Client: The target is a SnoaL-like domain-containing protein.

Target sequence: MDPTRAAVEAHWRTSESGDSEAEHAIYSDDAILDYPQSGERFRGRTTIAAQRGGHPAERDFTVLRIVGSGNLWVSECIITYDGVPTYSVSVMEFAQEKVVHETQYFATTFGAPAWRIAIAEPMPGRRIEKA

Starting nanobody: EVQLVESGGGVVQPGGSLRLSCAASGFTDSIDVMYWYRQAAGIERELIATIFSSGTTFYVDSVKGRFTISRDNSENTMYLQMNSLRAEDTGLYYCARRPHRRNSPLYWGQGTLVTVSS

Predicted complex (target, then binder):
Amino acid sequence: MDPTRAAVEAHWRTSESGDSEAEHAIYSDDAILDYPQSGERFRGRTTIAAQRGGHPAERDFTVLRIVGSGNLWVSECIITYDGVPTYSVSVMEFAQEKVVHETQYFATTFGAPAWRIAIAEPMPGRRIEKA
Amino acid sequence: EVQLVESGGGVVQPGGSLRLSCAASGFTDSIDVMYWYRQAAGIERELIATIFSSGTTFYVDSVKGRFTISRDNSENTMYLQMNSLRAEDTGLYYCARRPHRRNSPLYWGQGTLVTVSS
């Protein structure tokens, strides 16, 4: 297994267990985390760890897919906050085997709008949730 | 039973100091990180300081240079030294931690009240 993939997998596993120091060991000291949807930037591993580990909710992580090679890796997850699912995408840029920049998106679920429901088919194992 | 117990709150004049304590008991895992939050009336709790077992610290800008977080790992106790207190520091101060186990929310103490008034 690619060591970078193993590090990304360990990151999500330790996020699930609530082990904040292990969760954030993947980052370089001066790593940057961006949340484009809110416009927030967190500079430095310590700041990233403080804000992410301090989230008050009960968290559960389901990794849907990890794709990448070299220094660019993308994780697709469902993160449940107090039982409410959020889809997330984490784009991780590596240097010297540490994440130096991560961009993370969060999306709440939404219902399928009426104007296109007739042309959609459900994803495998899913049903279409109408708006 | 797991507990976080804050103490050290009180009434103080602007410019004064207080030292808060947070004692953790009943947890079966090693405490790697602990947090201080505060809550003013009508506002959501805000994170103000973090300390890791390594001794590394984090502070929000509004308290940086005035507040110092520390811990005594042998007693599972965290402290917040609050100097140069201002009226806007008035609020309920909570300590918090997340246990190392799946699907754990942050666990909170009951809070200790800090009132800064002339």

Consultant: All structures here, and all verdicts on whether binding rises, falls or holds, are computed rather than measured.

Client: What does R98G, in the binder's CDR3, do?

Consultant: It is expected to reduce affinity sharply. Binder R98 hydrogen-bonds to the target backbone at G53, H55 and A57, and rests against target R59 despite their shared positive charge. Glycine has no side chain to make those bonds, and the mutant cannot be placed reliably on the target. The starting sequence remains the working design.

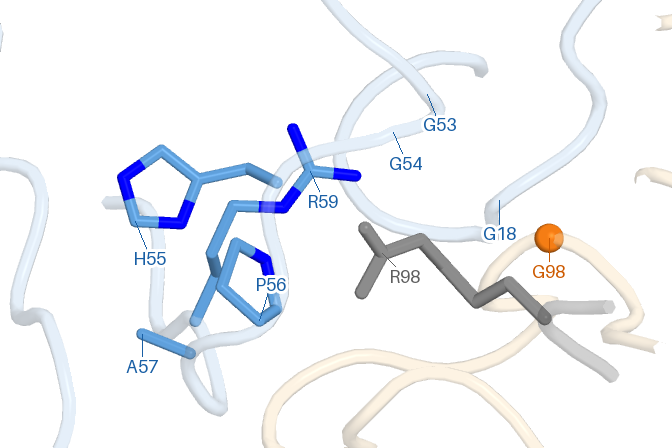
R98G near target G53, H55, A57 and R59, with the old side chain in gray, the new residue in orange and target residues in blue. Dashes in these pictures mark polar contacts in a single prediction; the text counts only contacts that most of the models share.

Client: And N103R, further along that loop?

Consultant: Predicted affinity is about the same. Binder N103 lies against target E58 and D60, and arginine keeps the E58 contact while forming a salt bridge with D60. Elsewhere, binder S54 gains a hydrogen bond to target E21, but binder T56, H100 and R101 lose contacts with target T46, D19 and S17, respectively. Gains and losses may cancel, and the mutation is not kept.

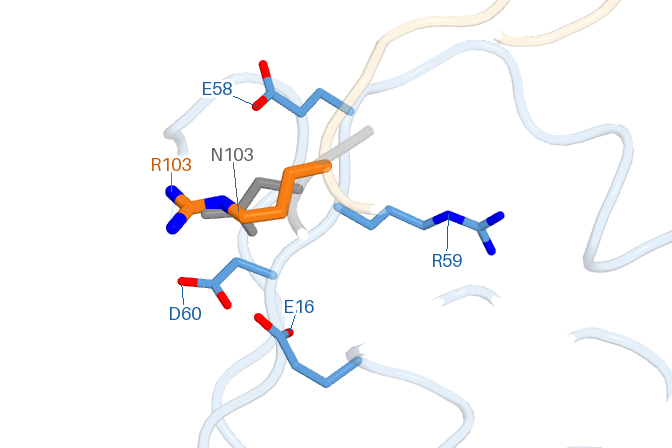
N103R with target E16, E58, R59 and D60.

Client: What about reversing a charge with R98E?

Consultant: That is expected to reduce affinity greatly, and no dependable binding mode emerges. Glutamate might seem a good partner for target R59, but it cannot donate hydrogen bonds to backbone carbonyls as arginine can. Those bonds probably matter more than relieving the repulsion.

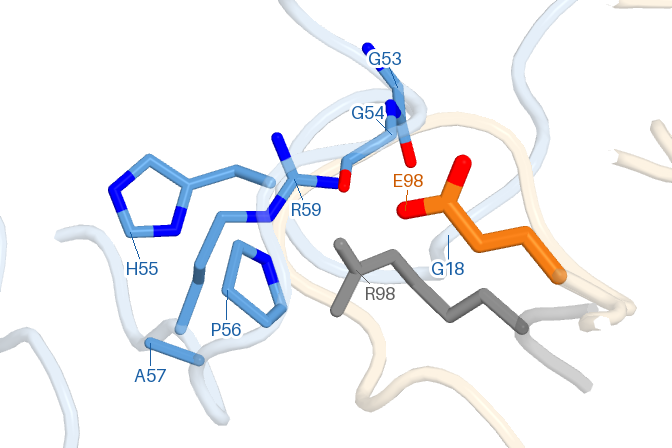
R98E overlaid on the working design's pose, with target G53, H55, A57 and R59.

Client: How does N103D fare?

Consultant: A large reduction in affinity is expected, with the binder's placement left uncertain. Aspartate is nearly the shape of asparagine, but brings a negative charge next to target E58 and D60. Repulsion is a plausible cause, consistent with arginine being tolerated here.

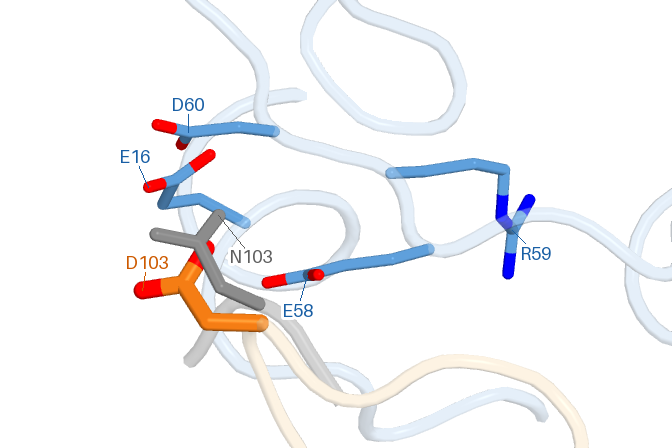
N103D beside target E16, E58, R59 and D60.

Client: What happens with F58M, in CDR2?

Consultant: This mutation is expected to reduce affinity severely. The ring of binder F58 sits against T47 and A50 on a target helix, whereas the methionine mutant has no well-defined bound position. A flexible chain may be a poor substitute for a flat, rigid ring on these small residues.

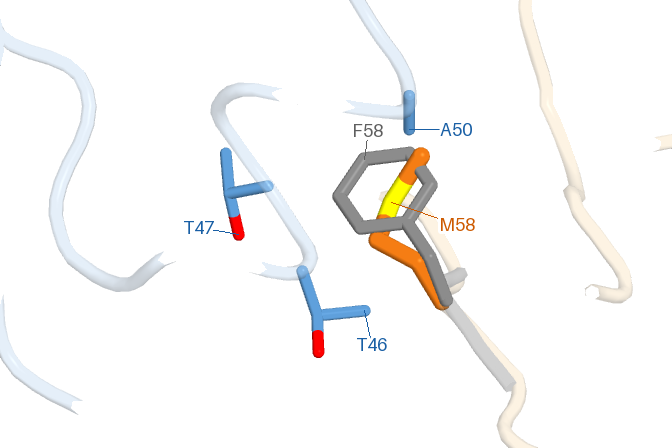
F58M with target T46, T47 and A50.

Client: And T50E, also in CDR2?

Consultant: It too is expected to reduce affinity sharply. Binder T50 touches target A50, whose methyl group offers a charge nothing to pair with. The mutant yields no trustworthy complex, so I can only infer that glutamate is too long or too costly to bury there.

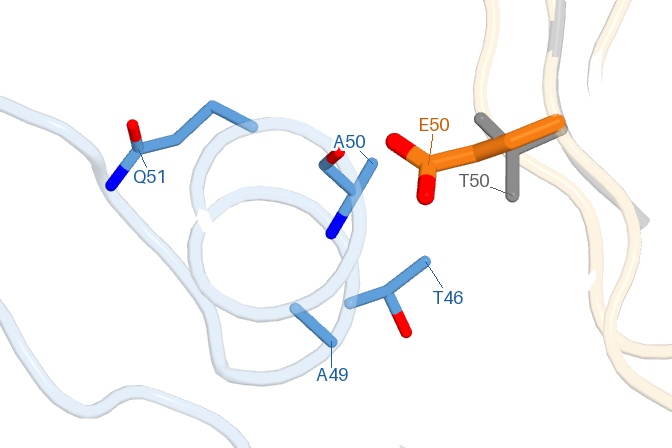
T50E overlaid on the working design's pose, with target T46, A49, A50 and Q51.

Client: Back in CDR3, what does N103F do?

Consultant: Phenylalanine is expected to reduce affinity, though less than aspartate does. Its contacts cannot be assigned with confidence. The acidic surface around target E58 and D60 seems to accept a neutral polar or positive side chain more readily than a hydrophobic ring or another acid.

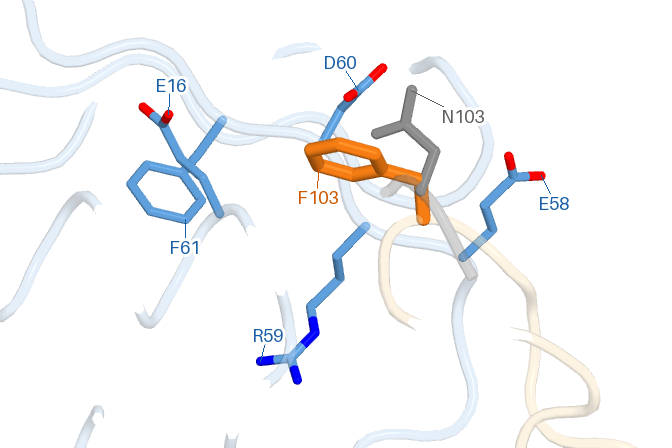
N103F among target E16, E58, R59, D60 and F61.

Client: How about S54D, in CDR2?

Consultant: Expect a steep reduction in predicted affinity. Binder S54 only grazes target E21, but aspartate would put a second carboxylate close to it. No reliable arrangement is found for the mutant, and charge repulsion is the likely reason.

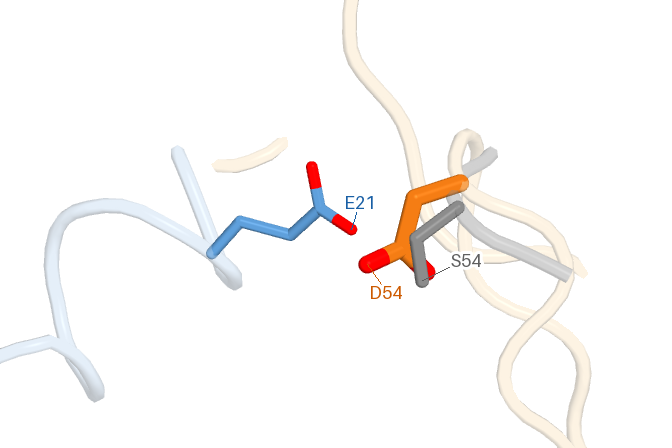
S54D overlaid on the working design's pose, with target E21.

Client: What does V33Y do in CDR1?

Consultant: It is expected to leave affinity essentially unchanged. Binder V33 hardly reaches target S20, while tyrosine lies against target S20, A49 and G53. Binder F52 and F58 also gain contact with the target helix, and binder T56 loses its contact with target T46. The contacts don't explain why the extra packing brings no benefit, and the working design keeps valine.

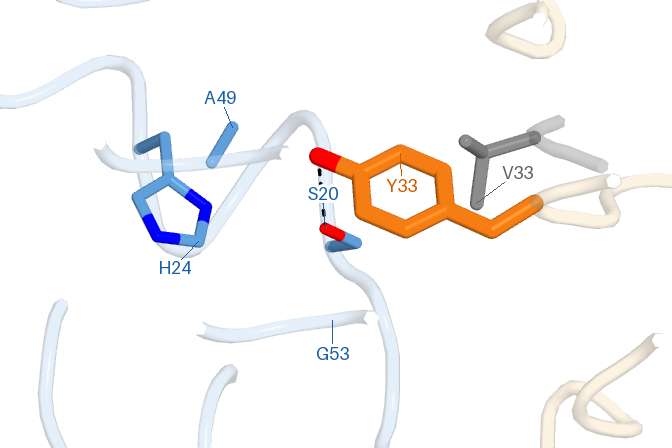
V33Y with target S20, H24, A49 and G53.

Client: And T57D, in CDR2?

Consultant: Affinity is predicted to hold steady. Threonine and aspartate both merely brush target T46, although binder F52 loses contact with target E21 in the mutant. This position is probably peripheral enough to tolerate a charge. The mutation is not carried forward.

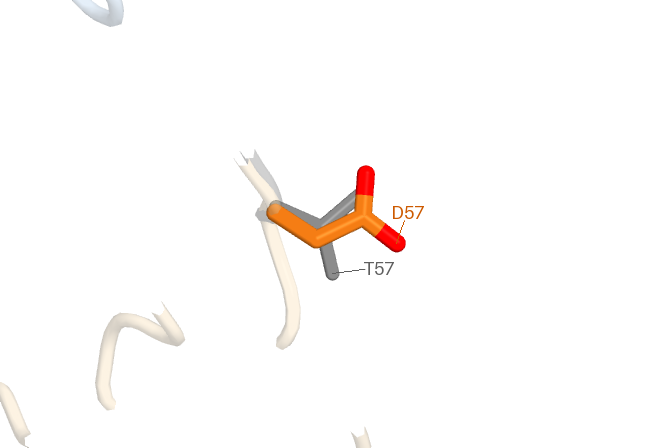
T57D, with no target residue close enough to be drawn.

Client: What about a hydrophobic side chain, with R98L?

Consultant: Leucine is expected to reduce affinity drastically, and it gives no credible bound structure. It supplies bulk, but no side-chain donors for the target backbone at G53, H55 and A57. Glycine and glutamate lack those donors too, which suggests a common cause.

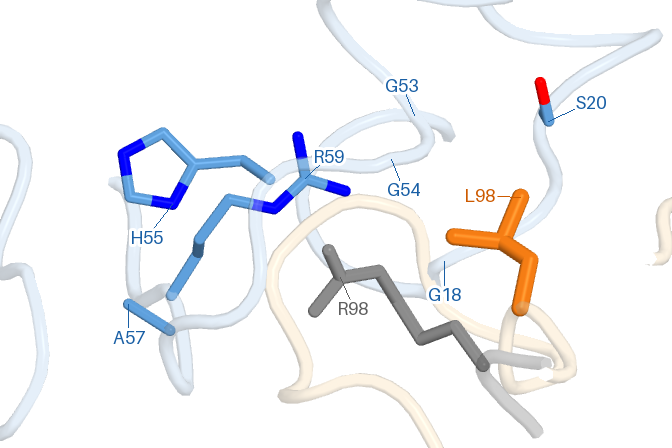
R98L overlaid on the working design's pose, with target G53, H55, A57 and R59.

Client: How does F58L compare with the working design?

Consultant: It is expected to reduce affinity, less severely than F58M. Leucine keeps the contact with target T47 and picks up T46, but loses A50. Binder Y35 now touches target A50, binder F52 trades target E21 for T46, and binder T56 loses target T46. Since neither replacement matches phenylalanine, ring shape seems to matter beyond hydrophobicity alone.

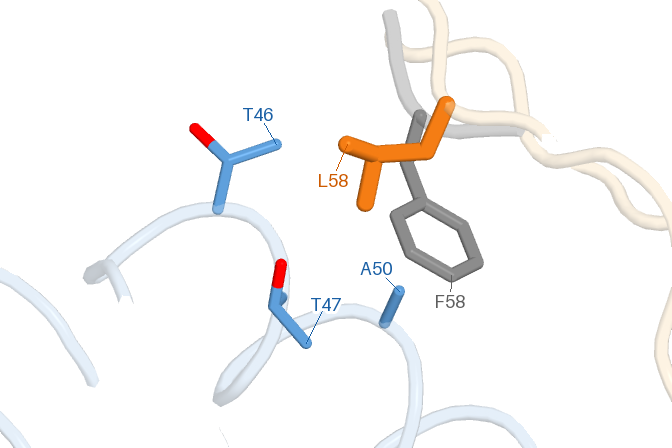
F58L beside target T46, T47 and A50.

Client: What happens with V33E, in CDR1?

Consultant: This mutation is expected to enhance affinity. Where valine scarcely meets target S20, glutamate rests against it and forms a hydrogen bond. Neighboring binder D32 gives up its bond to the target S20 backbone, but also escapes the like charge of target D19. In CDR2, S54 gains a hydrogen bond to target E21, F52 reaches target A50, and F58 reaches target T46 as binder T56 leaves it.

Tyrosine at position 33 adds similar CDR2 packing without benefit, so the polar changes are the likelier cause. The V33E mutant becomes the working design.

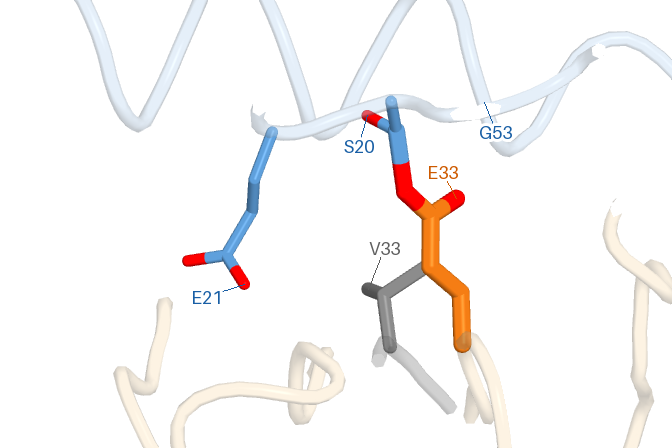
V33E with target S20, E21 and G53.

Client: On that background, what does P105G do in CDR3?

Consultant: A further enhancement of affinity is expected. Binder P105 lies against target E58, whereas glycine only skims target P56, A57 and E58. Binder N103 gains a hydrogen bond to the backbone of target S15, perhaps because a more flexible loop can settle differently. There are losses too: binder E33 no longer presses against target S20, and target E21 loses its contact with binder F52 and its hydrogen bond with binder S53. The contacts therefore explain the result only partly. The working design is now V33E/P105G.

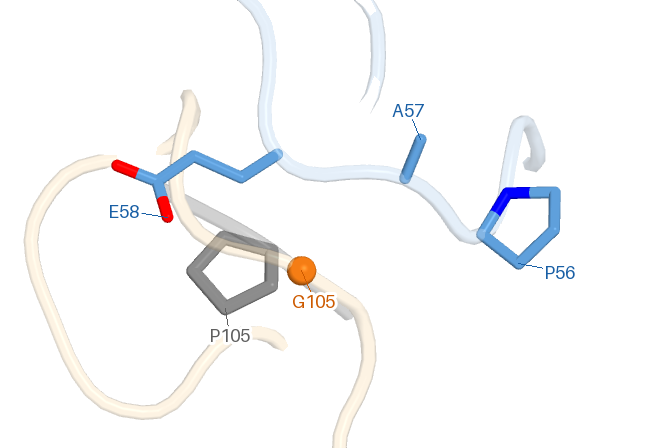
P105G with target P56, A57 and E58.

Client: And adding S53T, in CDR2?

Consultant: That is expected to enhance affinity as well. Threonine, like serine, makes only glancing contact with target E21. The differences lie elsewhere, as binder F52 regains target E21 and binder N103 adds a hydrogen bond to target R59. The branched side chain may steady CDR2, which would make the benefit indirect. The working design becomes V33E/S53T/P105G.

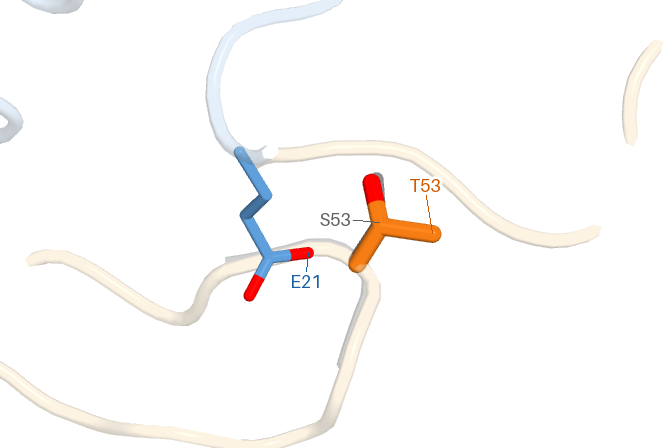
S53T beside target E21.

Client: What does Y35S do, in CDR1?

Consultant: It is expected to reduce affinity greatly. Binder Y35 covers target G53 and G54 and hydrogen-bonds to the G53 backbone, while serine makes no lasting contact with the target. Glycines leave the main chain exposed, which probably suits a long, flat side chain with a polar tip.

CDR3 changes too: R98 loses its bond to target A57, and N103 its bonds to target S15 and E16. New contacts from binder H100 to target D19, and from binder R102 to target S17 and D60, apparently do not compensate. Tyrosine stays.

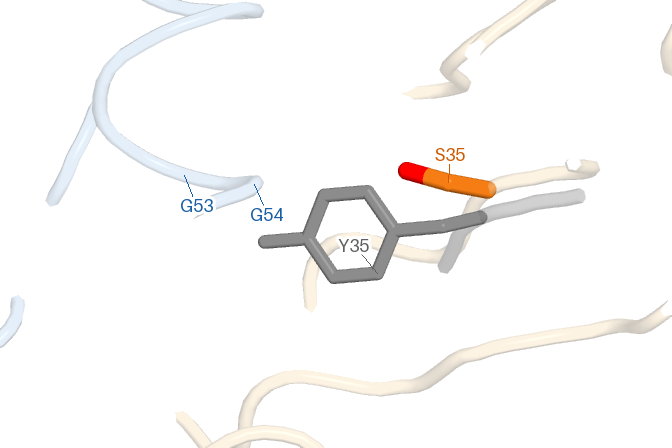
Y35S with target G53 and G54.

Client: How about L106P, in CDR3?

Consultant: Proline is expected to reduce affinity sharply. Binder L106 rests on target P56, and their backbones share a hydrogen bond. Proline touches target P56 and A57 but loses that bond, presumably because it has no backbone NH to donate. Binder N103 also loses its bonds to the target backbone at S15, E16 and R59. The working design keeps leucine.

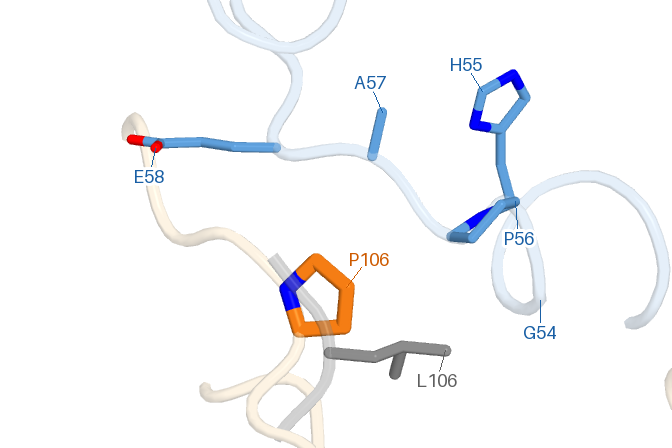
L106P near target H55, P56, A57 and E58.

Client: Which design ranks highest overall?

Consultant: V33E/S53T/P105G, which is expected to enhance affinity greatly over the starting nanobody.

Final sequence: EVQLVESGGGVVQPGGSLRLSCAASGFTDSIDEMYWYRQAAGIERELIATIFTSGTTFYVDSVKGRFTISRDNSENTMYLQMNSLRAEDTGLYYCARRPHRRNSGLYWGQGTLVTVSS

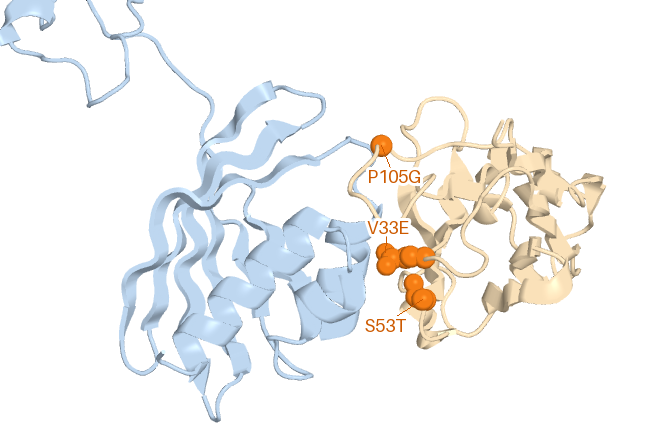
The whole final complex, with the target in pale blue, the binder in pale orange and the V33E/S53T/P105G changes as orange spheres.

Client: So what does this target want from a binder?

Consultant: The predictions favor hydrogen bonds to its exposed backbone from G53 to R59. On the binder, that means arginine at 98, tyrosine at 35 and a residue with a free backbone NH at 106. Framework Y37 also bonds to target G54, though no mutant tests it. Against the target helix at T46 to A50, they favor phenylalanine at binder position 58, with binder F52 alongside.

Around that core, they prefer glutamate at binder position 33 to bond with target S20, threonine at 53, serine at 54 facing target E21, and glycine at 105. Asparagine at binder position 103 links to target S15, E16 and R59, and arginine is tolerated there in the starting design.

They disfavor acids at binder positions 54 and 103, which face target acids, as well as glutamate at 50, phenylalanine at 103, proline at 106, and giving up R98 or the rings at 35 and 58. Added contact alone does not ensure higher predicted affinity, so each side chain is best matched to the chemistry of the patch it faces.